# Designing a minibinder against a Pseudomonas peptidoglycan DD-metalloendopeptidase family protein

Target sequence: IVQVNDSFSRLTGYSPADVLDQPPREPAPGPLVSSTGAVYGGAFGSARGKLPWPVNGRVVARFGSQRGDDPRAKWDGVLISASAGSTVRAVHGGRVVFADWLRGAGLLVILDHGGGYLSLYGHNQSLLKDAGDTVKAGDPIATVGTSGGQSSPAVYFAIRHQGRPADPTTWCRAQG

Starting binder: RIKKEDILREISKYMDKFKDSEYSEPVNEVFYAFLEFGDDDEESIEEILEQALRYLEKWLELDNQ

A model of the two together, with the target as the first chain:
Amino acid sequence: IVQVNDSFSRLTGYSPADVLDQPPREPAPGPLVSSTGAVYGGAFGSARGKLPWPVNGRVVARFGSQRGDDPRAKWDGVLISASAGSTVRAVHGGRVVFADWLRGAGLLVILDHGGGYLSLYGHNQSLLKDAGDTVKAGDPIATVGTSGGQSSPAVYFAIRHQGRPADPTTWCRAQG
Amino acid sequence: RIKKEDILREISKYMDKFKDSEYSEPVNEVFYAFLEFGDDDEESIEEILEQALRYLEKWLELDNQ
């Protein structure tokens, strides 16, 4: 059922929830006692509201706000302003499934945390991990940059659950 | 010049190889994320899909260890 969207032809940006005749999914019902928790330092879903931010900085683009001039383009993550070269850290244990250049994202790291959760870290100046690597929360994975067309130093940070963007401010601990 | 449809055909062949893999779910989610970075022009989508195709081969290597 959820594999309806494993087609690579999804170029229109439609929502998987619109295809599945189901109520919106909450992040909580996953395998909270999953055996993968020991591998990744605990189930990702159980860390909601408690995750560290990946960098010390200021959120300058909020999840869901308009991105650029197109009113249909919304931020599906956040943009965090920080000094170039600042260390970007994994917010949770997991494994690196992508660590390379991607147009639009620049130098990008994607972590798989299990349970259908991914985190993304873009616009980096350098990458400190390779695909296949395992990481723990707090491990350095990249440094802040401007790659992929970013005008000032920042990291793009996003969380996905089962293909749906999630607001990082509801996942990360409050830091003033 | 590589056409978008040729790239998508090659991606589809690789994705079929992942259907029974423990990597199938994260690879699908990563592909979905890749496409969200594309602009509305065909060239930007083709560049993203070419990178995705290169990474499919890498993911197969990781899956086979």

All structures and binding effects here are model predictions, and experiments might show something different.

## Helix 2 and its flanks

The first candidate was p.Glu29Trp + p.Gln65Glu. In the parent (the best design so far, initially the starting binder), Glu29 of helix 2 lay against target Leu118 and Gln162 and hydrogen-bonded to the Gly163 backbone. Terminal Gln65 had no lasting contact. Predicted engagement was greatly reduced. The model could not place the binder reliably, and either mutation might have been responsible.

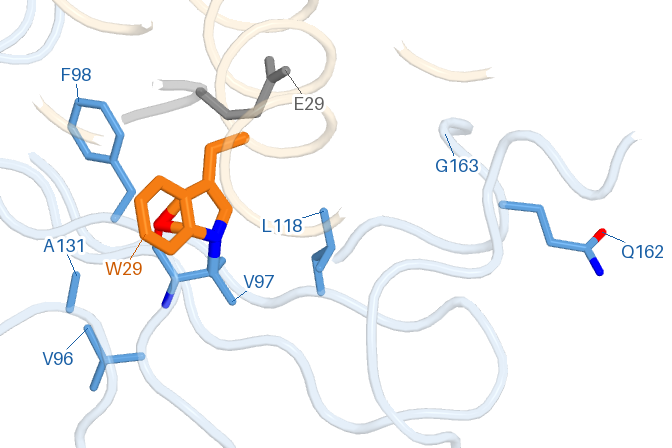
Binder p.Glu29Trp near target Leu118, Gln162 and Gly163, with the old side chain gray, the new one orange and target residues blue. These views use one predicted model apiece and draw its polar contacts as dashes; only those that persist from model to model count as bonds in the text.

Next came p.Leu8Pro + p.Phe37Tyr. Binder Leu8, in helix 1, touched target Phe8, while Phe37 rested on target Leu102, Ala105, Leu120 and Tyr156. With both mutations, the binder was predicted to bind far more loosely, and no dependable pose emerged. Proline may have disrupted the helix, or the tyrosine hydroxyl may have suited its largely nonpolar surroundings poorly.

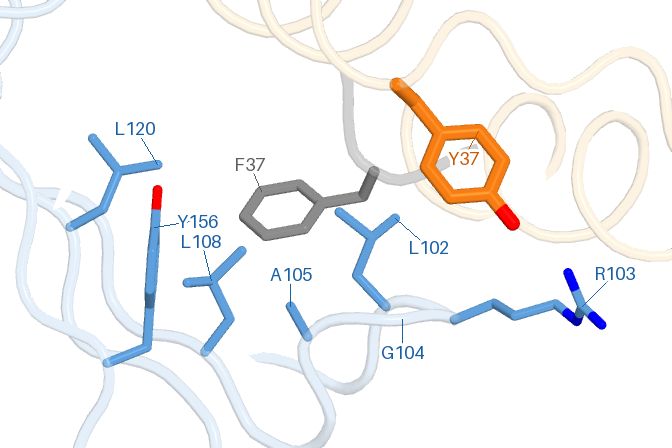
Binder p.Phe37Tyr, overlaid on the parent's pose, near target Leu102, Ala105, Leu120 and Tyr156.

In p.Leu35Tyr + p.Glu36Asp, one mutation replaced a leucine touching target Phe8. The other shortened a glutamate that formed a salt bridge with target Arg160, close to the like-charged Asp76. The predicted effect on binding was detrimental. The pose was uncertain, but aspartate may have fallen short of the arginine, or tyrosine may have crowded the phenylalanine.

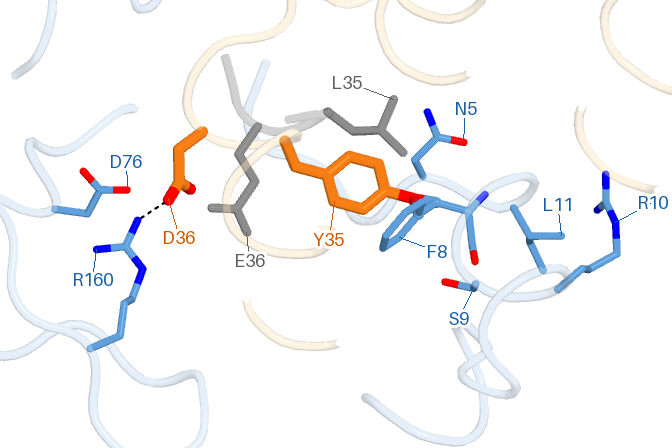
Binder p.Leu35Tyr + p.Glu36Asp near target Phe8, Asp76 and Arg160.

The candidate p.Glu29Met + p.Glu36Leu replaced the glutamates facing target Leu118 and Arg160 with nonpolar residues. Modelled engagement fell relative to the parent, with no trustworthy pose. Leucine could not form the Arg160 salt bridge, a plausible cost, although the methionine's share was unknown.

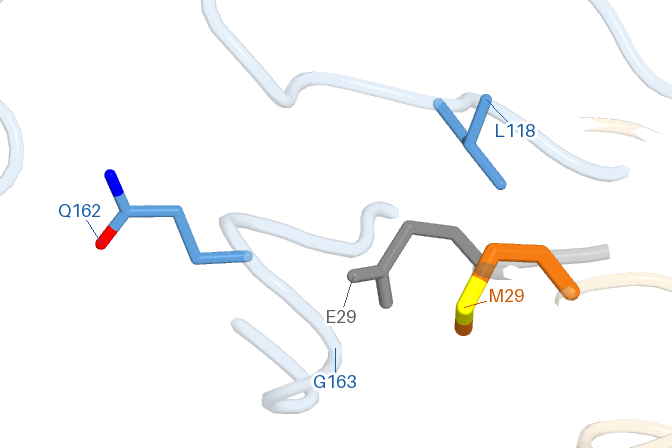
Binder p.Glu29Met, overlaid on the parent's pose, near target Leu118, Gln162 and Gly163.

Then p.Glu29Trp was tested alone, again replacing the glutamate beside target Leu118, Gln162 and Gly163. This variant was expected to bind about as before and was not retained. In a shifted pose, the tryptophan covered those residues plus target Pro27 and Gly116. The backbone hydrogen bond disappeared, as did binder Tyr32's contact with target Pro16 and Glu47's packing against target Arg103, so gains and losses may have cancelled. Tryptophan alone therefore did not explain the first candidate's result.

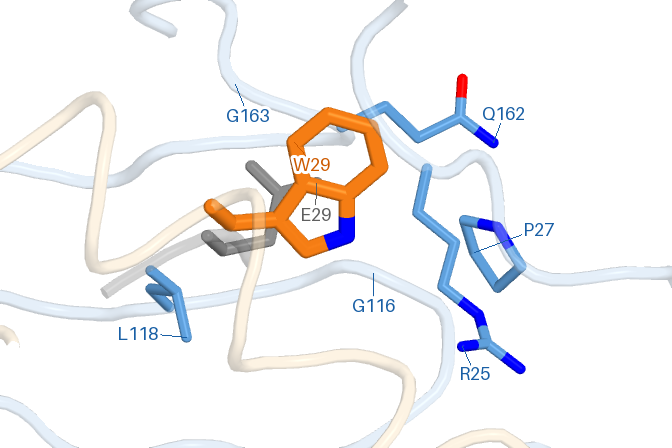
Binder p.Glu29Trp near target Pro27, Gly116, Leu118, Gln162 and Gly163, with the parent overlaid on the new pose.

## The helices along the target's strands

In helix 3, p.Gln51Ile + p.Lys58Gln altered a glutamine that touched target Phe98 and Leu102 and hydrogen-bonded to the Trp101 backbone, and a lysine lying against target Ala131. The computed effect was unfavorable, and the binder's position was unresolved. Isoleucine's inability to make that hydrogen bond was one possible cause.

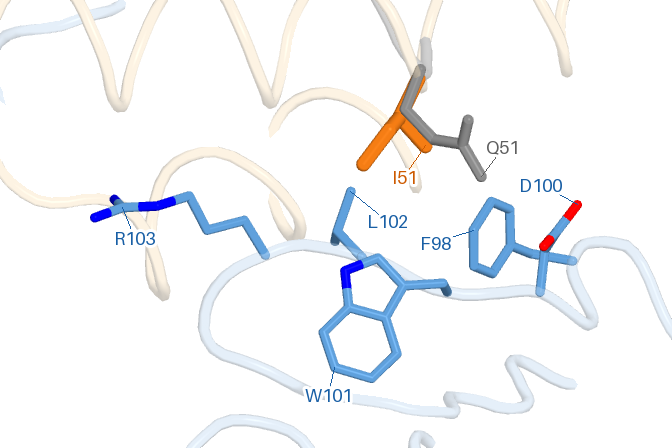
Binder p.Gln51Ile, overlaid on the parent's pose, near target Phe98, Trp101 and Leu102.

The pair p.Ile11Phe + p.Glu29Arg enlarged a helix 1 residue with no consistent target contact and reversed the charge beside target Leu118 and Gln162. Predicted engagement was lower than the parent's. Without a reliable pose, the effects of added bulk and positive charge could not be separated.

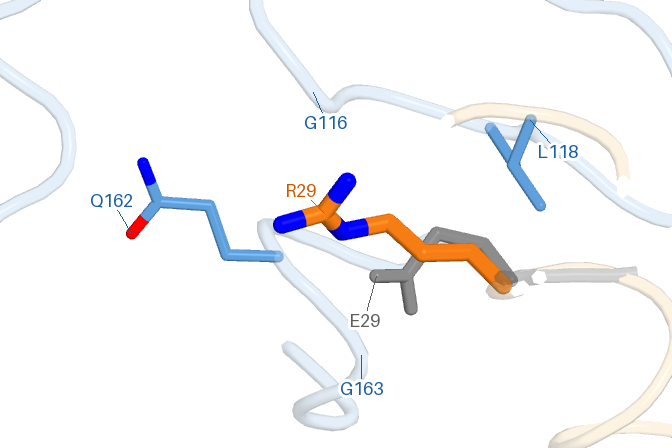
Binder p.Glu29Arg, overlaid on the parent's pose, near target Leu118, Gln162 and Gly163.

In p.Ala33Ile + p.Ser44Gly, the original alanine only grazed target Leu120, and the serine both touched and hydrogen-bonded to target Arg103. This candidate was predicted to bind more tightly and became the parent. Ile33 reached target Ile110 and Leu120, while Gly44 scarcely met Arg103. The pose shifted, removing packing between binder Glu29, Glu47 and Gln51 and target Gln162, Arg103 and Leu102, respectively. Filling a hydrophobic gap with isoleucine probably outweighed these losses, though neither mutation was tested alone.

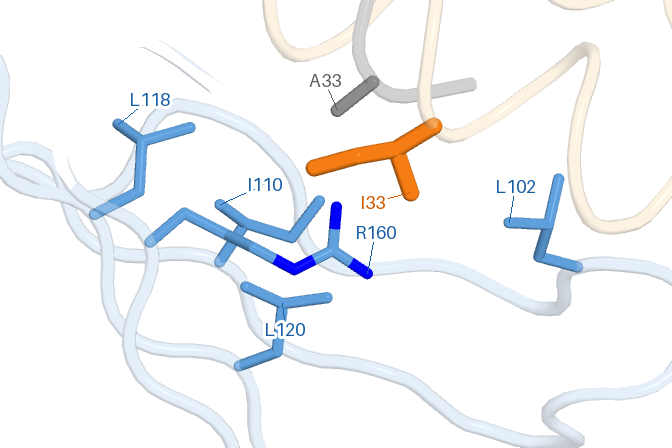
Binder p.Ala33Ile near target Ile110 and Leu120.

The next candidate, p.Glu22Leu + p.Phe34Tyr, changed a loop glutamate without a stable target partner and a phenylalanine seated on target Phe98 and Leu102. Its modelled effect was strongly detrimental, leaving no credible pose. Burying a hydroxyl against nonpolar side chains may have been costly, as may exposing a leucine on the loop.

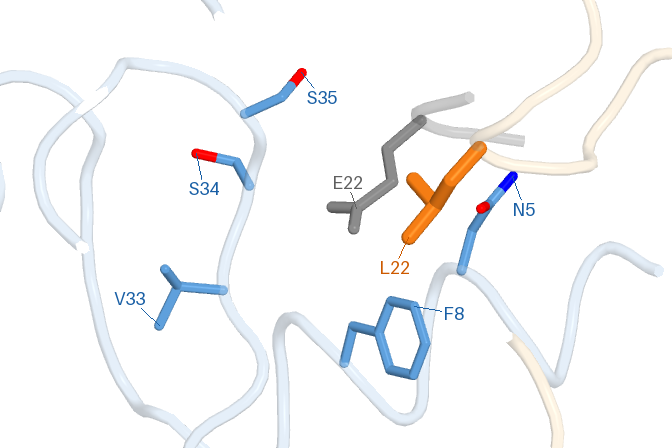
Binder p.Glu22Leu, overlaid on the parent's pose, with target Asn5, Phe8 and Val33.

## The end of helix 2 and the adjoining loop

For p.Phe37Pro + p.Asp63Glu, the parent's Phe37 contacted target Leu102, Gly104 and Ala105, whereas Asp63 had no persistent contact. Computed engagement was comparable to that of the parent, which was kept. The binder moved, bringing Pro37 against target Asn5 and leaving Glu63 unengaged. Binder Glu22 gained a salt bridge with target Arg95, and Tyr23 and Pro26 reached target Val97. These gains may have offset losing the aromatic ring, Ile33's contact with target Ile110 and Glu47's salt bridge with target Arg103.

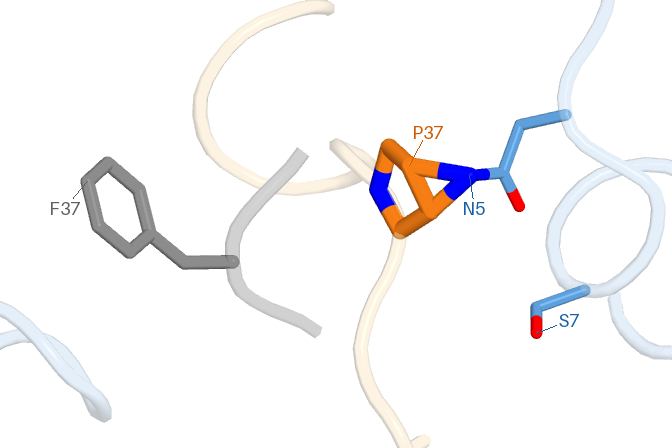
Binder p.Phe37Pro near target Asn5 and Ser7, with the parent overlaid on the new pose.

The single mutation p.Gly38Ala added a methyl group to a loop residue that made no steady contact. The resulting binder was predicted to hold the target more tightly and became the parent. Ala38 also stayed clear of the target, but the pose changed: binder Leu8, Pro26 and Val30 gained contacts with target Val19, Val97 and Phe98, respectively. Binder Tyr55 lost its links to target Ala99 and Asp100, and Lys58 drew back from target Ala131. Alanine may have acted indirectly, by restricting the backbone just after helix 2.

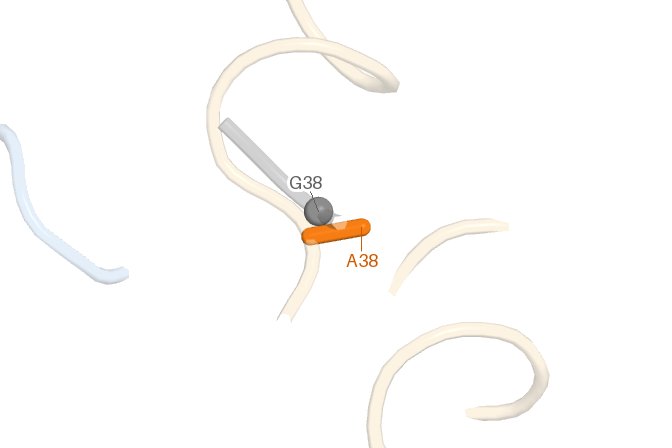
Binder p.Gly38Ala, with the parent overlaid on the new pose and no target residue near enough to draw.

## Helix 3 and neighboring contacts

With p.Lys58Thr + p.Gln65Glu, the residues replaced were a lysine that now only brushed target Ala131 and the unengaged terminal glutamine. The predicted effect was unfavorable. Neither new residue made a lasting contact, and binder Leu8, Phe31 and Tyr32 lost touch with target Thr12, Pro16 and Arg25, respectively. Local contacts did not explain these distant losses.

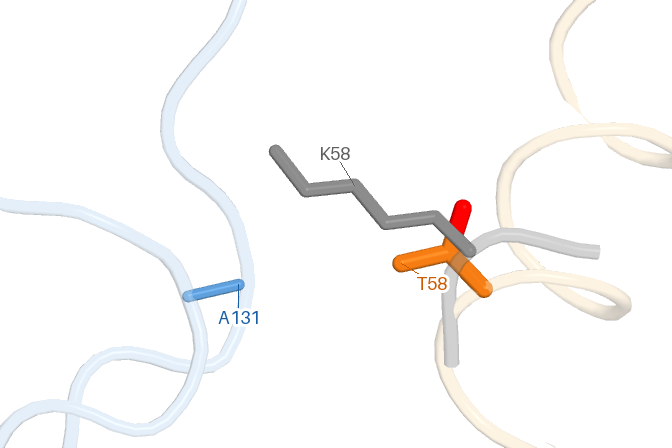
Binder p.Lys58Thr near target Ala131.

Next was p.Glu29Trp + p.Tyr55Ala. In this parent, Glu29 touched target Leu118 and formed a salt bridge with target Arg25. Tyr55 lay on target Val97 and Phe98 and hydrogen-bonded to the Val97 backbone. Modelled engagement declined. Trp29 kept only Leu118, and Ala55 only Phe98. The pose shifted, and helix 1 lost contacts with target Val19 and Leu20, although binder Asp41 and Glu47 gained interactions with target Arg103, and Gln51 with target Leu102. Removing the tyrosine was a likely cost, but tryptophan's earlier neutrality might not have held now that it removed a salt bridge.

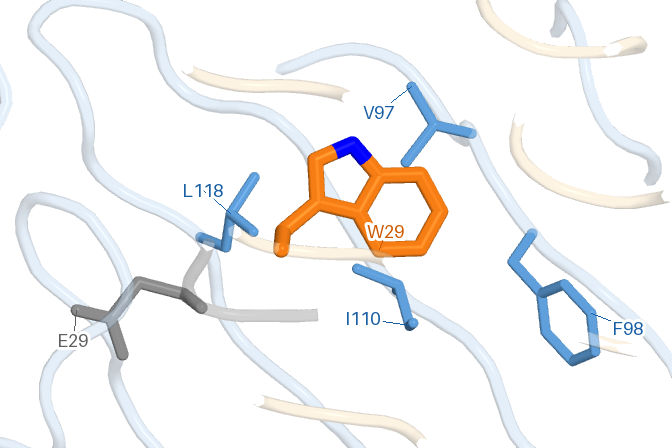
Binder p.Glu29Trp near target Ile110 and Leu118, with the parent overlaid on the new pose.

The candidate p.Phe37Leu + p.Glu42Asp replaced the ring resting on target Leu102, Gly104 and Ala105, and a glutamate that skimmed target Leu11. It was expected to bind more loosely. Leu37 retained only Leu102, and Asp42 had no steady partner. As the binder moved, Asp41 paired with target Arg103, but Leu8 left target Phe8, Thr12 and Tyr14. Since proline had been tolerated at position 37 in an earlier parent, this rearrangement may have mattered more than the missing ring itself.

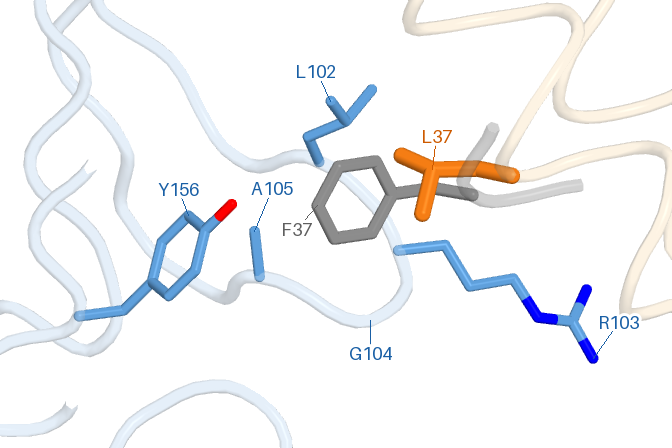
Binder p.Phe37Leu near target Leu102, Gly104 and Ala105.

In p.Lys58Thr + p.Trp59Met, the lysine was again the one brushing target Ala131. The tryptophan lay against target Val97 and Ala131 and hydrogen-bonded to the Val97 backbone. The predicted effect was strongly favorable, and this candidate became the parent. Thr58 made no stable contact, and Met59 kept only the packing on Val97. Binder Tyr23 also reached that valine, and Glu22 gained a salt bridge with target Arg95. A slimmer, flexible methionine may have let these neighbors settle closer, although it was never tested without Thr58.

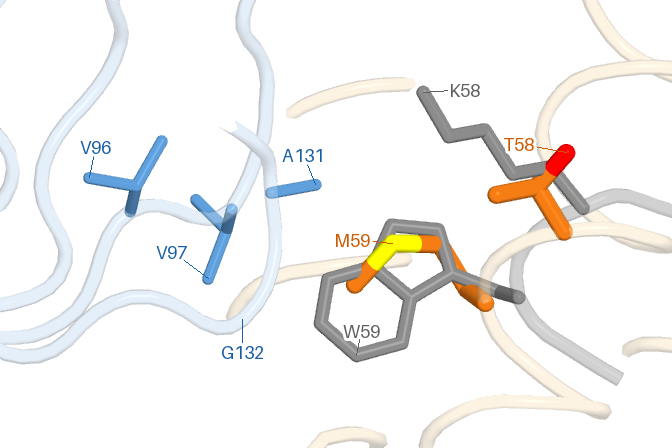
Binder p.Lys58Thr + p.Trp59Met near target Val97 and Ala131.

## The interface as a whole

The best design carried p.Ala33Ile + p.Gly38Ala + p.Ser44Gly + p.Lys58Thr + p.Trp59Met. It was predicted to bind far better than the starting binder, with a confidently modelled interface.

Final binder: RIKKEDILREISKYMDKFKDSEYSEPVNEVFYIFLEFADDDEEGIEEILEQALRYLETMLELDNQ

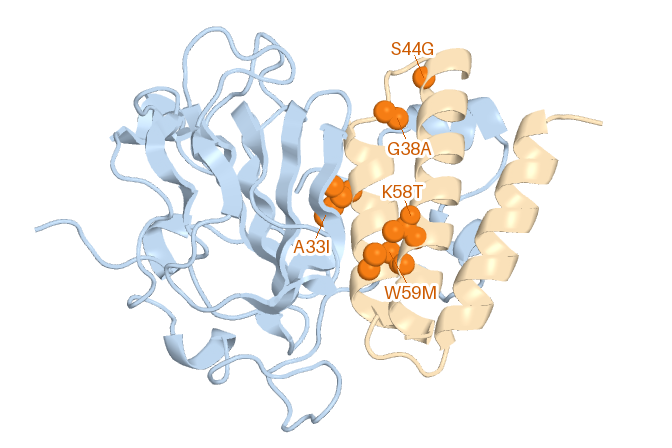
The final complex, with the target pale blue, the binder pale orange and side chains that differ from the start as orange spheres.

The predictions favored a hydrophobic center. Binder Val30, Ile33 and Phe34 covered target Phe98, Leu102, Ile110 and Leu120, while Tyr23, Pro26, Tyr55 and Met59 gathered around target Val97. Binder Leu8, Phe31 and Leu35 occupied a second nonpolar patch formed by target Phe8, Pro16, Val19 and Leu20. Alanine was preferred to glycine at binder position 38.

Around the edge, the favored design placed acids against arginines: binder Glu22 with target Arg95, Glu29 with Arg25, Glu36 with Arg160, Asp39 and Glu47 with Arg103, and Asp40 with Arg10. Binder Gln51 and Tyr55 supplied hydrogen bonds to the target's backbone.

The predictions argued against proline at binder position 8, tyrosine at 34, 35 or 37, replacing Glu36, Gln51 or Tyr55, and glutamate at 65. Each warning came from paired mutations and so remained tentative. Extra bulk brought no predicted gain at position 29, and was most promising at 33, where it filled a nonpolar gap.